The binder in this study covered a mostly helical face of its target, a DUF2203 domain-containing protein from an Elusimicrobiota bacterium. Along the helices, small alanines and larger hydrophobic side chains lay among charged and polar ones, and a bit of strand and loop completed the surface. The binder was a nanobody of 121 residues, numbered here sequentially along its chain and not by an antibody scheme. Binding was never measured; every structure and outcome below is a computed prediction.

The target sequence, possibly one domain of the full protein: MRYFSVKEAEALIGDLEEIFARARALRDQAEKKAQNVRALEEADTDPASAALERGQLMFLANGINECLGQVAALGAVPKGLDPALVDFPHRLDGREVYLCWSAGEKNISHYHGIEEGFGGRTPLPKKKAAS

The starting nanobody: QVQLQESGGGLVQAGGSLRLSCTYSGQTVNIYAMGWFRQAPGKERETVATILIGVDYSQYADAVKGRFTISRDNAKDTVYLEMNSLKPEDTAVYYCASLSLGPDGPTPVNWGQGTQVTVSS

Backbone model:
């Protein structure tokens, strides 16, 4: 498991925004295709068209998975697409936590424990001035 | 490696309902779909329902269409099987599985421990 500093995680935000923009565009296309596939399956009058459209849906779904794989290849943990959520393994005061980021956030400002989720996240402590 | 944990099985009378849950965790990046499978005594394990992780698209075995609903909550990494109008022939151990997309299409690659569903008349 790779551990990130806050600065290392922040350096990836631009790449993550691009990956998730593509993943969400693919998901939007896939949802439209899924509606069409369901309609063809319910009508059950053209099994060849249903099979073709289903194949196209599966291709789009695989594209979404490839985008999530690109996030994982950076060492981050993708947690969802809507909203787009990413966790970064991090050590805070000797304990393991996840830095968390949601698409649209300009920096990394929160963390949560390993057993907690995005909704239980806590602000990162600020650097103290020298005494 | 993906860890899967089923819950919600039990004994129910025919016509009744149950809701199964499956939480998944670990290295989930290769999960293409989630599925529920079942195995009755002396029979081979069979697909009950599958759902894509990234898209709202589900498939069902003919025997359960209209009675069972698969759904997911990606924020909780959980998939559900809502079973209604249960029949004695639905009696089986129900397994949750994660599926990856291989060269021959979606393939189960990780399995839960199973949860017993028993439907009495």
């Amino acid at each position: 498991m790779r551990y990130f500093s806050v600065k290392e995680a922040e350096a990836l935000i631009g790449d993550l925004e691009e990956i998730f923009a593509r993943a969400r565009a693919l998901r939007d296309q896939a949802e439209k295709k899924a509606q069409n596939v369901r309609a063809l399956e319910e009508a059950d009058t053209d099994p060849a068209s249903a099979a073709l459209e289903r194949g196209q849906l599966m291709f789009l779904a695989n594209g979404i998975n490839e985008c999530l794989g690109q996030v994982a290849a950076l060492g981050a943990v993708p947690k969802g697409l809507d909203p787009a959520l990413v966790d970064f393994p991090h050590r805070l005061d000797g304990r393991e936590v996840y830095l968390c980021w949601s698409a649209g956030e300009k920096n990394i400002s929160h963390y949560h424990g390993i057993e907690e989720g995005f909704g239980g996240r806590t602000p990162l402590p600020k650097k103290k001035a020298a005494s | 490696q993906v860890q899967l944990q089923e819950s919600g099985g039990g004994l129910v009378q025919a016509g009744g309902s149950l809701r199964l849950s499956c939480t998944y965790s670990g290295q989930t990046v290769n999960i293409y779909a989630m599925g529920w499978f079942r195995q009755a005594p002396g029979k081979e394990r069979e697909t009950v329902a599958t759902i894509l992780i990234g898209v709202d698209y589900s498939q069902y075995a003919d025997a359960v269409k209209g009675r069972f609903t698969i759904s997911r909550d990606n924020a909780k990494d959980t998939v559900y099987l809502e079973m209604n109008s249960l029949k004695p022939e639905d009696t089986a151990v129900y397994y949750c599985a994660s599926l990856s997309l291989g060269p021959d299409g979606p393939t189960p690659v990780n399995w839960g421990q199973g949860t017993q569903v028993t439907v009495s008349s």

In the starting model, CDR2 supplied the binder's Leu52, Val55, Asp56 and Tyr57 to the interface, CDR1 supplied Val29 and Tyr32, and CDR3 added Leu101. The binder's framework residue Asp77 formed a salt bridge with the target's Lys79. Each round made one mutation in the baseline, the best design up to that point, which at first was the starting nanobody.

The first round tried L52F in CDR2, which was predicted to weaken binding. The binder's Leu52 had rested against the target's Met58, a natural pairing of aliphatic side chains. With phenylalanine, the binder could not be placed with confidence, so there were no new contacts to inspect. A rigid ring may have fitted the space less well than leucine, which was retained.

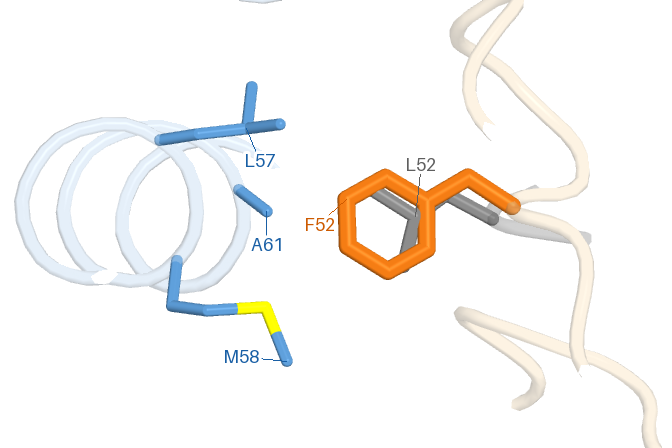
L52F beside the target's Leu57, Met58 and Ala61, with the old side chain in gray, the new one in orange and target residues in blue. Throughout, dashed lines are the polar contacts of just the one model drawn; the text goes by what most predictions agree on, which may be fewer bonds.

In round two, V29E in CDR1 left the modelled interface about as good as before. The binder's Val29 had lain against the target's Ala72 and Pro78, and glutamate kept only the Ala72 contact. Tolerance of a charge suggested that the position was fairly exposed in this pose. With nothing gained, valine stayed.

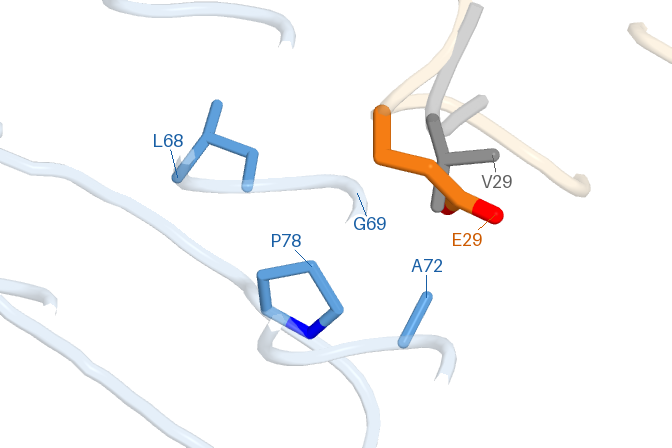
V29E near the target's Leu68, Gly69, Ala72 and Pro78.

With Y57E in CDR2, the modelled interface deteriorated sharply in round three. The binder's Tyr57 had done two jobs, packing against the target's Val37, Glu41, Leu57 and Met58 while hydrogen bonding to Glu41 and Arg54. The mutant gave no reliable structure. Glutamate lacks the broad ring and could have brought a negative charge close to the target's Glu41, both plausible reasons for the loss. Tyrosine was kept.

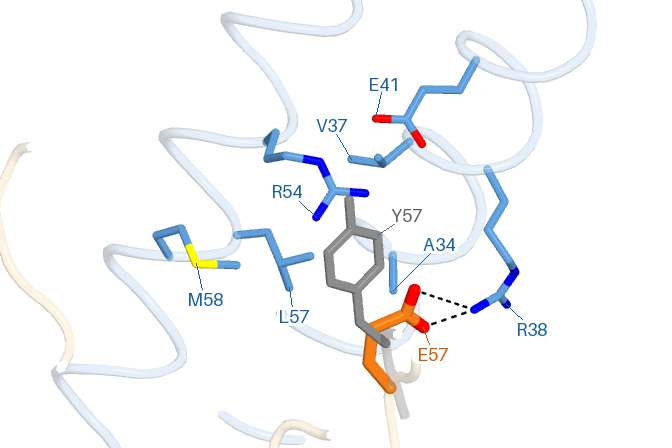
Y57E among the target's Val37, Glu41, Arg54, Leu57 and Met58.

Round four brought V55H, also in CDR2, and it was predicted to weaken binding greatly. The binder's Val55 had nestled against the target's Ala30, Glu31 and Ala61. Alanines on neighbouring helices can form a shallow recess suited to a compact side chain, and histidine was probably too large or too polar for it. Its placement remained uncertain, and the baseline stood.

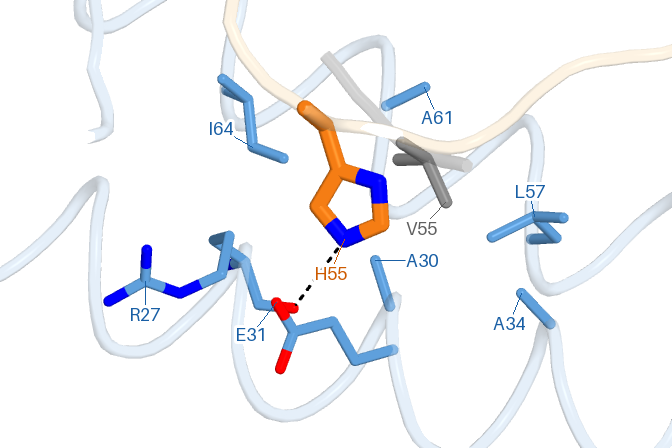
V55H next to the target's Ala30, Glu31 and Ala61.

V55F, in round five, also caused a steep deterioration of the modelled interface. No dependable pose emerged to replace valine's contacts with the target's Ala30, Glu31 and Ala61. Because a nonpolar ring suffered as the polar one had, bulk looked a better explanation than polarity. Valine remained.

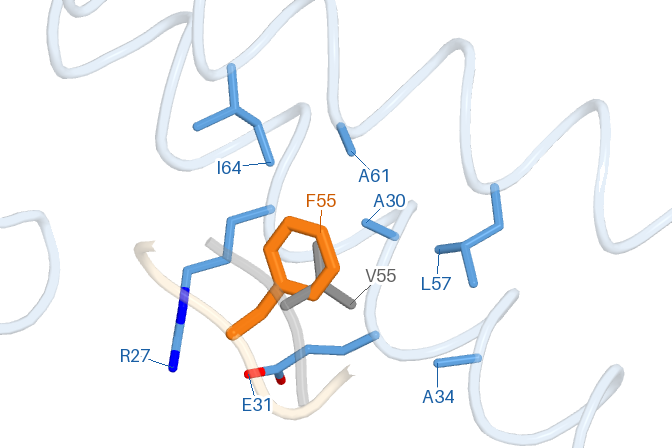
V55F with the target's Ala30, Glu31 and Ala61.

Round six tested Y57W, and the prediction was for weaker binding, though the drop was smaller than with glutamate. The complex again could not be modelled with confidence. Tryptophan might have preserved some packing on the target's Val37, Leu57 and Met58, but it is larger and has no hydroxyl to offer Glu41 and Arg54. An aromatic ring alone was apparently insufficient, and the mutation was dropped.

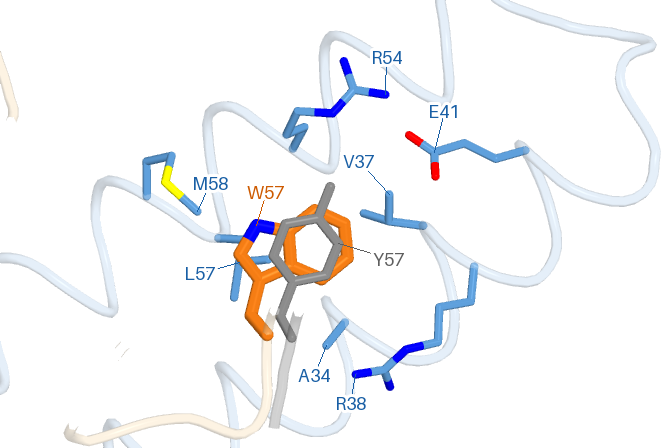
Y57W facing the target's Val37, Glu41, Arg54, Leu57 and Met58.

The modelled interface deteriorated with L52I in round seven. Isoleucine matches leucine in size and is similarly hydrophobic, yet the packing on the target's Met58 gave way to an unresolved pose. Isoleucine branches closer to the backbone, so this result and L52F together pointed to a need for leucine's particular shape. The baseline was unchanged.

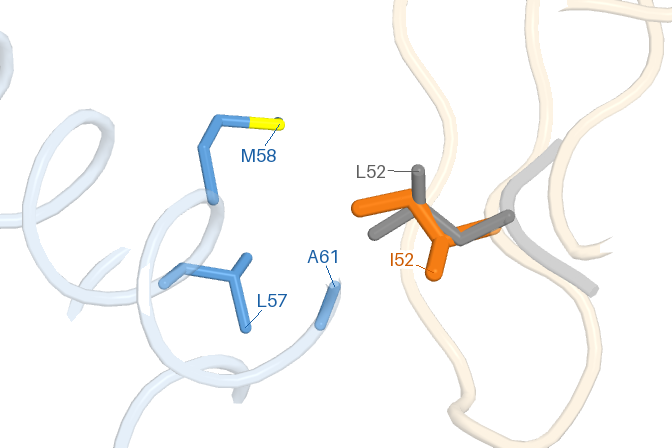
L52I alongside the target's Leu57, Met58 and Ala61.

In round eight, D56P in CDR2 was predicted to weaken binding. The binder's Asp56 had sat near the like charge of the target's Glu31, but it also made backbone hydrogen bonds with Glu31 and Arg38. Proline removes the charge at the price of losing the backbone NH and restricting the loop. That price may have been too high, although the mutant gave no trustworthy structure in which to check. Aspartate stayed.

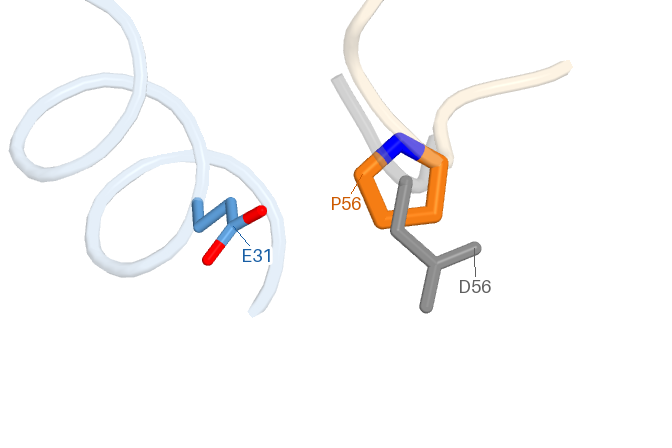
D56P near the target's Glu31.

Round nine introduced N30G in CDR1, which was predicted to strengthen binding. The binder's Asn30 had made no consistent contact, and glycine only grazed the target's Asn65 and Leu68, but the whole pose shifted. The binder's Val29 left the target's Ala72 and met Lys79 and Gly80. Its Ile31 reached the target's Ala61, while its Tyr32 lost touch with Met58 and Ala61. These exchanges did not clearly explain the gain; glycine's small size or backbone freedom may have let the loop settle better. N30G entered the baseline.

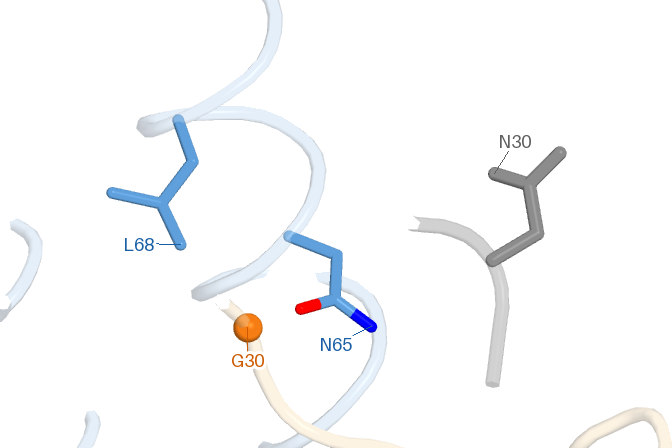
N30G near the target's Asn65 and Leu68, with the old binder superimposed on the new pose.

With G54Y in CDR2, the modelled interface improved in round ten. The binder's Gly54 had only brushed the target's Arg27 and Glu31, whereas tyrosine reached the hydrophobic trio of Ile64, Leu68 and Leu81. Covering that patch with a ring probably outweighed the accompanying losses, which were the contacts of the binder's Val29 with Lys79 and Gly80 and of its Ile31 with Ala61. The baseline now carried N30G/G54Y.

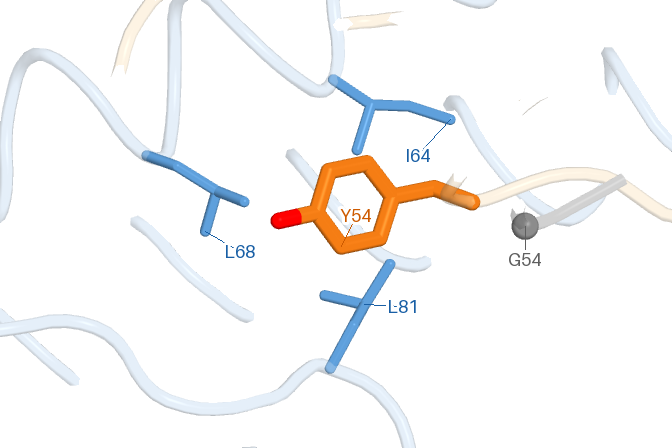
G54Y with the target's Ile64, Leu68 and Leu81.

Y57P, in round eleven, was predicted to weaken binding severely. In this baseline, the binder's Tyr57 packed against the target's Ala34 and Arg38 as well as its earlier partners, and still hydrogen bonded to Glu41 and Arg54. Proline could hardly have spanned that site or supplied those bonds, and no credible pose was found. The mutation was discarded.

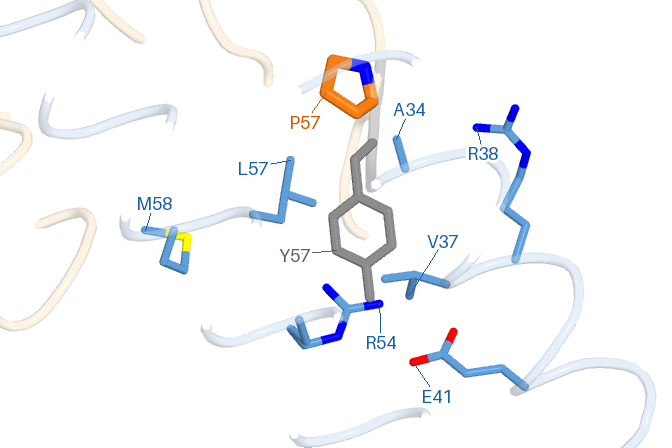
Y57P amid the target's Ala34, Val37, Arg38, Glu41, Arg54, Leu57 and Met58.

Round twelve made the mutation Y57Q, and the modelled interface deteriorated heavily. The binder's position was again uncertain. Glutamine can hydrogen bond and is uncharged, so charge repulsion was unlikely to be the whole story at this site. Tyrosine's pairing of a flat ring, against the target's Val37, Leu57 and Met58, with a polar tip seemed to be what mattered, and it was retained.

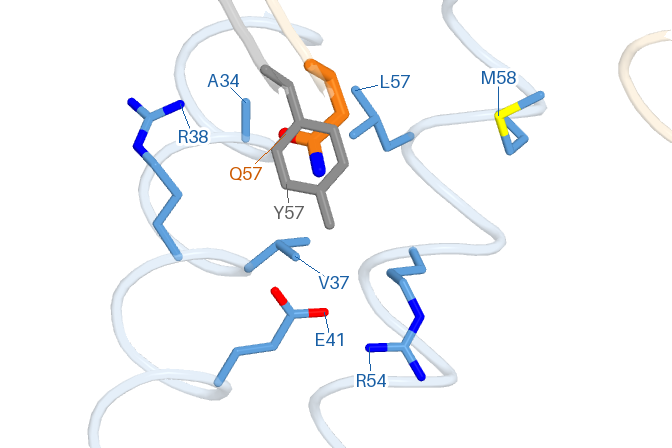
Y57Q among the target's Val37, Glu41, Arg54, Leu57 and Met58.

In round thirteen, Y54H made little difference to predicted binding. Histidine lay against the target's Ile64, Leu68 and Leu81 just as tyrosine had, and the binder's Val29 picked up a contact with Leu68. The patch appeared to accept either ring, with no special need for tyrosine's hydroxyl. As histidine offered no clear advantage, Tyr54 stayed in the baseline.

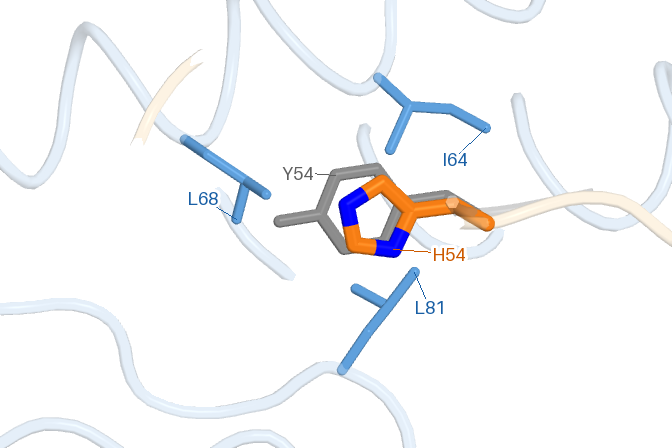
Y54H against the target's Ile64, Leu68 and Leu81.

Y32F in CDR1 was predicted to strengthen binding in round fourteen. The binder's Tyr32 had by then regained its contacts with the target's Met58 and Ala61; phenylalanine kept them and added Asn62. Elsewhere, the binder's Val29 gained a backbone hydrogen bond to the target's Asn65 and packing on Leu68, and its Tyr54 also met Asn65. Removing a hydroxyl that had no hydrogen bond to the target may have let CDR1 sit more snugly. Y32F joined the baseline.

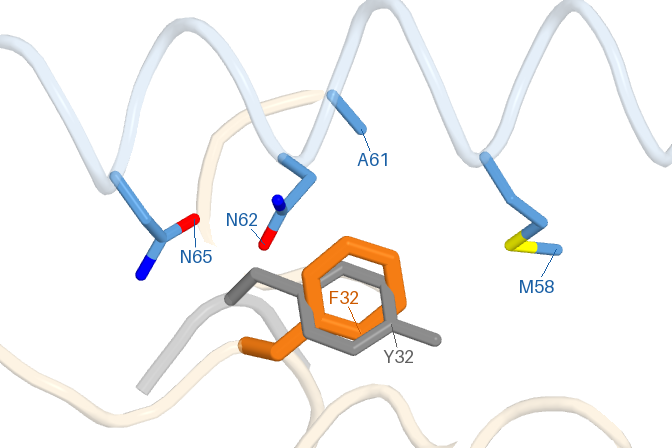
Y32F beside the target's Met58, Ala61, Asn62 and Asn65.

Round fifteen tried G30V, and the modelled interface deteriorated. The binder's Gly30 had only skimmed the target's Asn65, while valine packed on Pro78 and the pose moved. The binder's Phe32 gained the target's Asn65 and Leu68, and its Leu101 gained Ala61. However, its Val29 lost the backbone hydrogen bond to Asn65 and the packing on Leu68 and Pro78. As with asparagine, a side chain here seemed to hinder the loop's best fit, so glycine was kept.

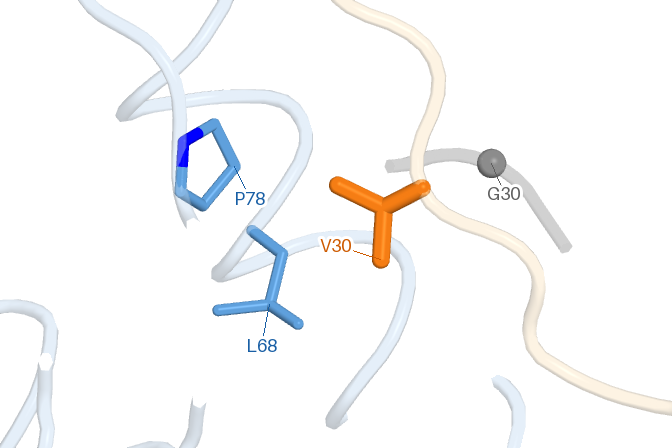
G30V near the target's Leu68 and Pro78, with the old binder superimposed on the new pose.

The best design overall was N30G/Y32F/G54Y. Its interface was modelled with confidence, and it was predicted to bind far more strongly than the starting nanobody.

Its sequence: QVQLQESGGGLVQAGGSLRLSCTYSGQTVGIFAMGWFRQAPGKERETVATILIYVDYSQYADAVKGRFTISRDNAKDTVYLEMNSLKPEDTAVYYCASLSLGPDGPTPVNWGQGTQVTVSS

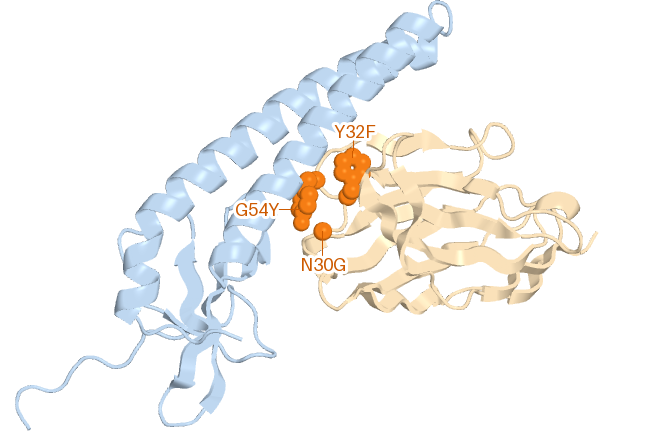
The final complex, with the target in pale blue, the binder in pale orange and the side chains that differ from the start as orange spheres.

For this target, the predictions favored an interface anchored by the binder's CDR2. Position 57 needed tyrosine, with its ring near the target's Val37, Leu57 and Met58 and hydrogen bonds to Glu41 and Arg54. Position 55 called for a compact side chain such as valine against the target's Ala30 and Ala61, and position 52 for leucine against Met58. A ring at position 54, tyrosine or histidine, suited the target's Ile64, Leu68 and Leu81. In CDR1, the models preferred phenylalanine at position 32, on the target's Met58, Ala61 and Asn62, and glycine at position 30, between the binder's Val29 and Ile31, which both made backbone hydrogen bonds to the target's Asn65. The predictions argued against rings at position 55, proline at 56, phenylalanine or isoleucine at 52, asparagine or valine at 30, and every tested replacement for Tyr57.